# A helical minibinder against sirohydrochlorin cobaltochelatase

Target, a bacterial sirohydrochlorin cobaltochelatase: MKKRFAAFLAAALMGTMILSGCGSSKEETKAAETTAETATETKVDETKAAEGTTGGATEKVIMVVSFGTSYNDSREATIGAIETAIADAYPEYEVRRAFTSQMIIDKLKERDGLEIDNVEEALDRAVADGVKTLVVQPTHLMDGYEYTDLADALKAYEDKFEQVVLATPLLTSDEDFDAVAKAIAEETASYDDGETAICFMGHGTEADSNGIYAKLQEKMTAAGYENYYIGTVEAEPTLEDLLTAIKEKGVYTKVVLEPLMVVAGDHANNDMAGDEDDSWKSQFEAEGYEVECILKGLGELPAIQDIYVAHTQAAIDSLAK

Starting binder, 63 residues: SDEERNLRIFFSVFQYILDEFIRRVEEWEEEGLPIEELIEIIEDFIKKFIKLLREYKRGDDYQ

Folding the sequences together gives this model.
Amino acid sequence: MKKRFAAFLAAALMGTMILSGCGSSKEETKAAETTAETATETKVDETKAAEGTTGGATEKVIMVVSFGTSYNDSREATIGAIETAIADAYPEYEVRRAFTSQMIIDKLKERDGLEIDNVEEALDRAVADGVKTLVVQPTHLMDGYEYTDLADALKAYEDKFEQVVLATPLLTSDEDFDAVAKAIAEETASYDDGETAICFMGHGTEADSNGIYAKLQEKMTAAGYENYYIGTVEAEPTLEDLLTAIKEKGVYTKVVLEPLMVVAGDHANNDMAGDEDDSWKSQFEAEGYEVECILKGLGELPAIQDIYVAHTQAAIDSLAK
Amino acid sequence: SDEERNLRIFFSVFQYILDEFIRRVEEWEEEGLPIEELIEIIEDFIKKFIKLLREYKRGDDYQ
């Protein structure tokens, strides 16, 4: 009877999925997902792990944890660039990759033959390799569900290393907000001509951390970046909020759209720049604006990479001597 | 197709989450653990399921 309870409970939970999992997608981005650059596998960490177990323990690891993306070019240009910047700054550490999205991991394995650890697999491998000092750098934007889940996952491993430290997400301190505001303003400075609204599209979240978008907007306004508008796909500020503010100012003939996301993946290519009527591009065009889309993730920006390196440094500085 | 691949992957990941949940509930039952641990197991399963649904609906760049 008690074994039936687990099965019954699981069946009850499965019943809530039926409508959400079927027949929902009309939008396919096949071309972007079938890019052939998959042949150059990024298994460096896994290869080193196999070889590292023969000669002695890998003592110090920086585990860079990202949600991930199945967009090969963006993954290399963003996540890969952050990983490289950290590796270059800390030659005494071995930099390793983990993704939090099992769907992306499994997609990359099935489609491209790539093998990327999830968080638990990366932690287990670090234990097996005899790692003593583990520094974990998330590429997440904020202290939301993904960061909390990572912090929770690390609790089970605290006693398996001599030292474990979790660095902060991109947008944590006031200084982080100032630095990100400056980075995105400088990246787009050539567009800021007084007649162009420059809109950054974040994902948005139901978590309390959704307030970072309004805070970033306040920082940009306070810094004199008067033609910048921060919005989200899924939460506040909405696209309608941005349209209202842009129309009220009444000075713009053009809109530039760029993701406020580490990678330029599905949301950037579809919700922002897609051809469907509900894309940000299509909605601004329907209101009479000329629209230009910049399909670059924040991780491509050297100034953003430097923020992650600074967060990694703060985490290293917190270690016992 | 990509739609068929994504749906197959979704159910494969769900099956893994479900198998882990069933195993943990069975261990909880066999070891006679307190109800608080069952609540934690249920909460963890719901969290992982909601995360999987968000990934499927929202795509690659959730963060």

The binder has two helices and a short C-terminal loop. Both helices lie against a hydrophobic stretch of the target's N-terminal helix and around target M103. The end of helix 2 and the loop reach among the target loops carrying F67, H203 and H267, near the acidic E146 and E206. All structures and binding effects described here are computed predictions, not measurements.

## The terminal loop and the helical faces

The first mutant changes D to N at position 61, in the loop. Of the two, the starting design and this mutant, neither is predicted to be the better binder. Binder D61 touches target M261 and hydrogen-bonds to the backbone of G265 and H267. Neutral N61 rests against target V263 and G265 without those bonds, and the pose shifts. The charge seems dispensable here. The start remains the working design.

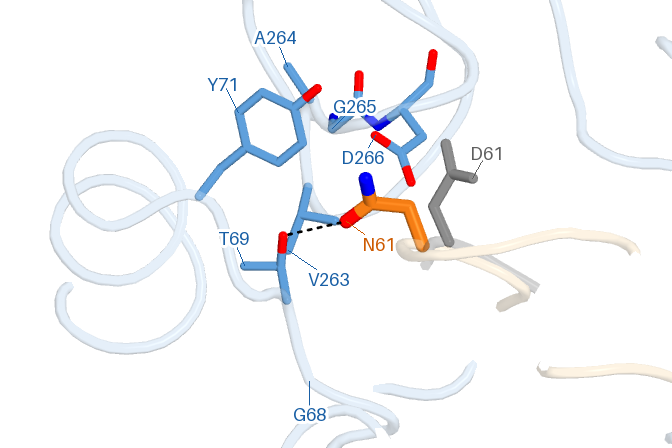
D to N at position 61, with the old side chain gray, the new one orange, and target residues including V263, G265 and D266 blue. These views use one predicted model apiece and draw its polar contacts as dashes; the text goes by what most predictions agree on, which may be fewer bonds.

With L to I at position 18, in helix 1, predicted affinity is maintained. Binder L18 only grazes target A10 and M14, while isoleucine sits more firmly against M14 in a shifted pose. These similar hydrophobic side chains appear interchangeable, and L18 stays.

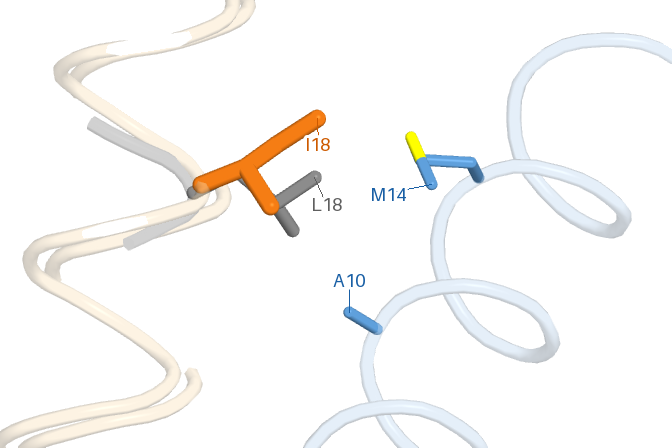
L to I at position 18, beside target A10 and M14.

If E to D at position 55 is introduced into helix 2, binding is expected to improve. Both residues lie against target F67 and S101, but the shorter aspartate loses the hydrogen bond to S101 and sits near the like charge of E146. These local contacts do not explain the gain, though new packing of binder F45 on target M14 and binder R58 on target F67 may contribute. D55 joins the working design.

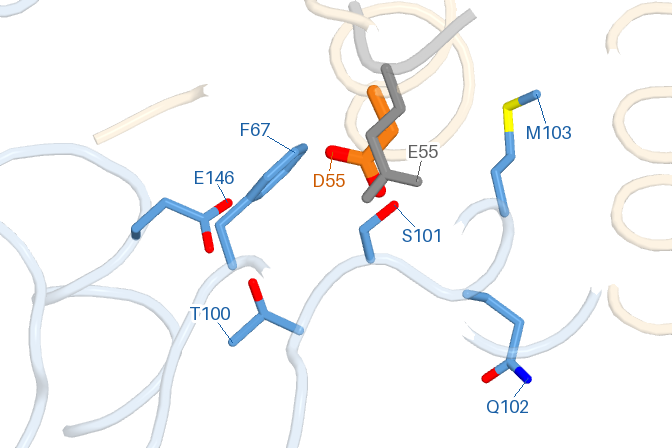
E to D at position 55, with target F67, S101 and E146.

Should F to D at position 11, V to W at position 13 and Q to M at position 63 be adopted, the modelled hold on the target becomes far weaker. Beforehand, binder F11 has no lasting contact, V13 touches target Q102, and Q63 touches target L141. The mutant cannot be placed reliably, so its contacts are unknown. Aspartate may destabilize helix 1, or tryptophan may crowd the interface, but no change is isolated. All are dropped.

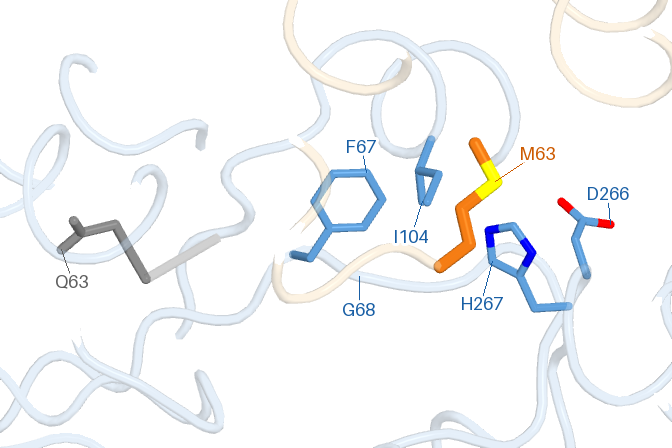
Q to M at position 63, with the old binder overlaid on the new pose near target F67, D266 and H267.

The next mutant combines F to S at position 21 with D to S at position 61. Neither it nor the working design comes out ahead in predicted binding. In helix 1, serine gives up the ring's contacts with target L9 and A10. In the loop, S61 keeps a hydrogen bond to the backbone of target H267 and adds one to its side chain. The effects may cancel or both be small, and neither change is kept.

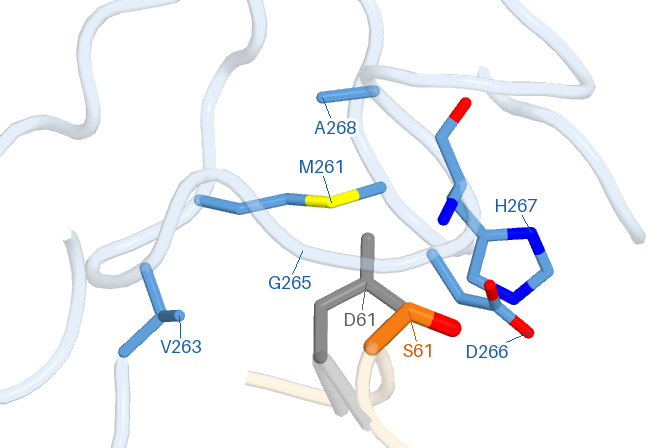
D to S at position 61, near target G265, D266 and H267.

With R to M at position 5, D to E at position 55 and D to G at position 61, computed affinity increases greatly. Binder M5 keeps the arginine's contacts with target K107 and R111, adds E110, and removes a positive charge from beside those basic residues. Restored E55 hydrogen-bonds to target S101 and the backbone of Q102 and M103. G61 trades bonds to target D266 and H267 for a backbone-to-backbone bond with G68, perhaps helped by glycine's flexibility. Binder R58 also gains polar links to target T205 and E206.

All three changes carry forward and share the credit. Since aspartate was preferred at position 55 earlier, glutamate's value may depend on its neighbours.

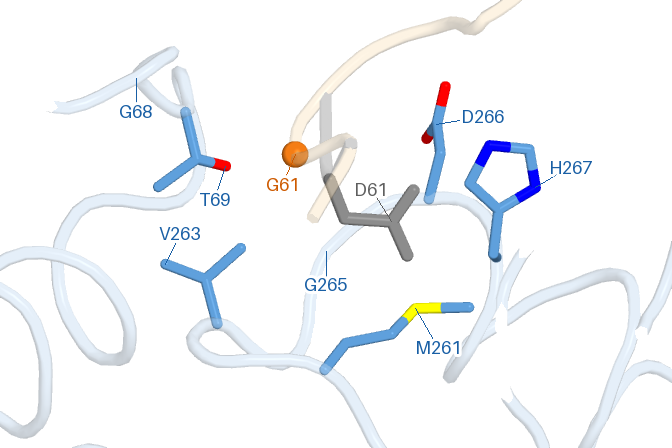
D to G at position 61, with target G68, D266 and H267.

If D to N at position 60 enters the loop, binding is predicted to weaken sharply. Binder D60 nestles against target Y71 and I104 and hydrogen-bonds to T69, S70 and the backbone of D266. N60 merely brushes target D266 and H267, and binder R58 loses its links to target T205 and E206. Asparagine is similar in size, so the site probably needs the carboxylate as a hydrogen-bond acceptor. D60 stays.

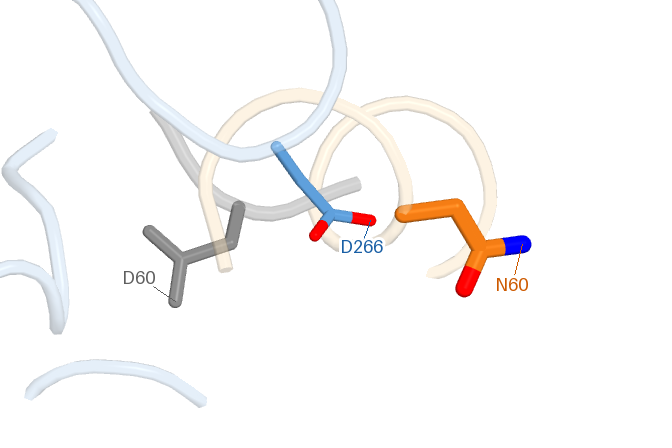
D to N at position 60, with the old binder overlaid on the new pose beside target D266.

## Helix 2 and the acidic patch

Should I to R at position 50 and K to M at position 51 be adopted, the target is expected to be held more tightly. Binder I50 has no stable partner, and R50 only skims target M17. M51 replaces the lysine's hydrogen bond to the backbone of target T100 with packing against D149, while binder R54 gains a salt bridge to that same aspartate. Removing the lysine may let R54 pair there, though neither change is tested alone. Both enter the working design.

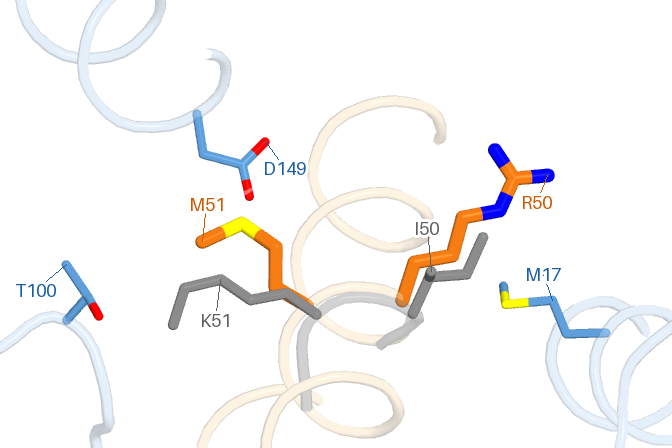
K to M at position 51 and I to R at position 50, with target M17, T100 and D149.

Another mutant pairs I to M at position 9 with R to Y at position 58. Of the two designs, the working design is the better predicted binder. M9 meets the same target residues as isoleucine: M103, D106 and K107. Binder R58 forms salt bridges with target E146 and E206 and a hydrogen bond with T205, all absent when tyrosine leans on H203. The missing positive charge is the likelier cause, and both changes are set aside.

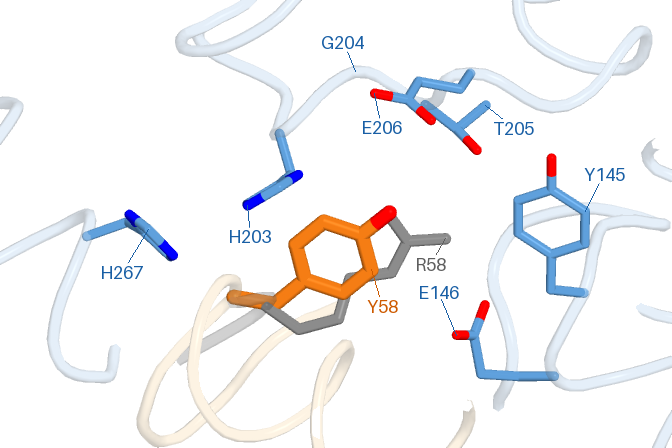
R to Y at position 58, among target E146, H203, T205 and E206.

When Q to R at position 15 accompanies R to Y at position 58, modelled affinity decreases. Position 15, in helix 1, makes no persistent contact with either side chain. Y58 touches target H203 and E234 but cannot replace the salt bridges. Similar losses with different companion changes point toward position 58, and the working design stands.

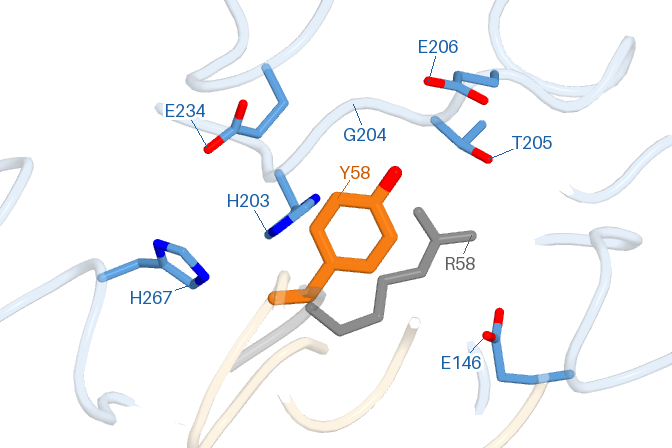
R to Y at position 58, with target H203, E206 and E234.

If R to K at position 54 and R to L at position 58 are introduced, binding is expected to weaken. Lysine keeps the charge but loses the salt bridge to target D149 and most of the contact with Y145. Leucine retains only a hydrogen bond from its backbone to target H267. Arginine's reach and broad charged tip plausibly suit both sites, although their shares cannot be separated. Both arginines stay.

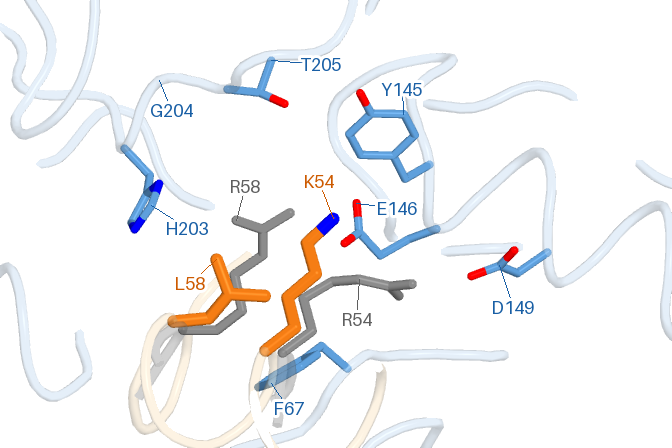
R to L at position 58 and R to K at position 54, with target Y145, E146, D149 and H203.

## The C-terminal ends of both helices

Should E to Q at position 26 and E to L at position 55 be adopted, the predicted grip loosens. Binder E26 rests against target K3, whereas glutamine only brushes K2 and K3. L55 still meets target F67 and S101, but its nonpolar side chain cannot hydrogen-bond to S101 or the backbone of Q102 and M103. That may cost something, yet D55 fared well without those bonds, so losing an acid at either position could also matter. Neither change is retained.

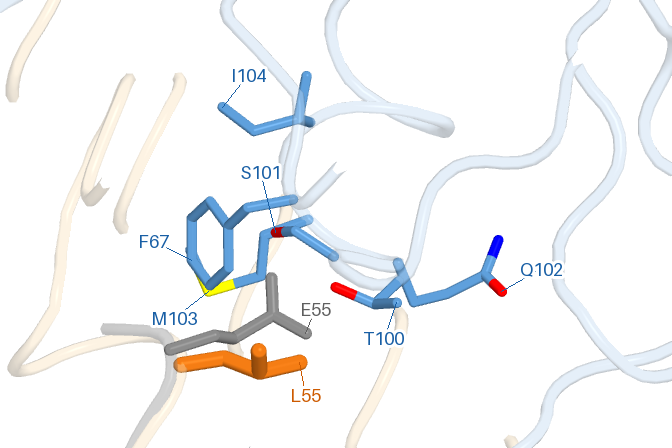
E to L at position 55, with target F67, S101, Q102 and M103.

E to H at position 29 comes together with K to Y at position 57. Between this mutant and the working design, the prediction strongly favors the working design, which is kept. Binder E29 touches target K2, and K57 lies just within reach of target H203 and E234. The mutant has no dependable bound arrangement, and those modest original contacts do not explain so large a loss.

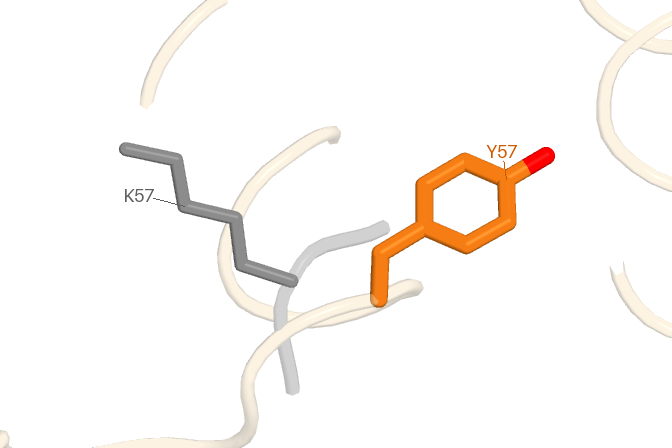
K to Y at position 57, with the old binder overlaid on the new pose and no target residue near enough to draw.

With K to R at position 57 alone, computed affinity is maintained. Both basic side chains make only glancing contact with target H203 and E234, consistent with a peripheral position that accepts a conservative swap. K57 stays.

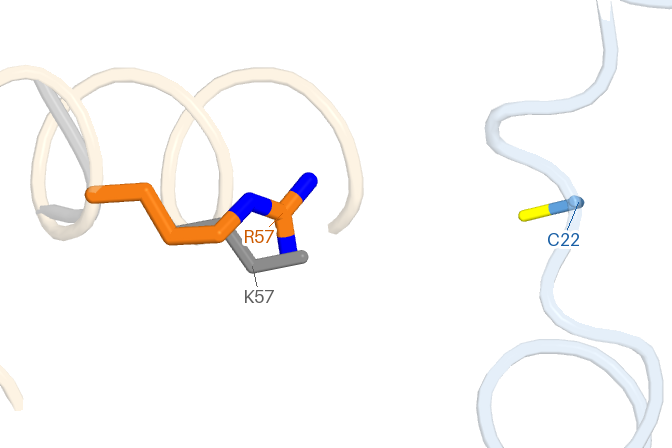
K to R at position 57, with target C22.

## The whole interface

The best design overall: SDEEMNLRIFFSVFQYILDEFIRRVEEWEEEGLPIEELIEIIEDFIKKFRMLLREYKRGDGYQ

It carries M5, R50, M51 and G61 and is predicted to bind far better than the start, with a confidently modelled interface.

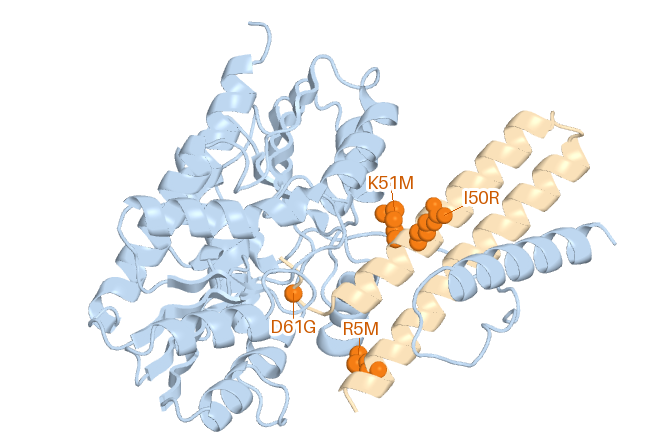
The final complex, with the target pale blue, the binder pale orange, and side chains that differ from the start as orange spheres.

The predictions favor a binder that combines hydrophobic helical faces with a polar anchor. Binder F14, F21, I42, F45 and F49 cover the target's N-terminal helix, although F21 can be lost alongside a change at position 61. Binder I9, F10, V13, L52 and Y56 surround target M103. The clearest preference is for aspartate at position 60, facing target T69 and S70. Next comes arginine at 58, between target E146 and E206, with less direct support for arginine at 54 and an acidic residue at 55.

Methionines at 5 and 51, arginine at 50 and glycine at 61 are favored as parts of combinations, while positions 18, 57 and 61 tolerate conservative changes. The predictions argue against neutralizing D60, putting uncharged side chains at 58, or repeating the combinations that place leucine at 55 or bulky aromatics at 13 or 57.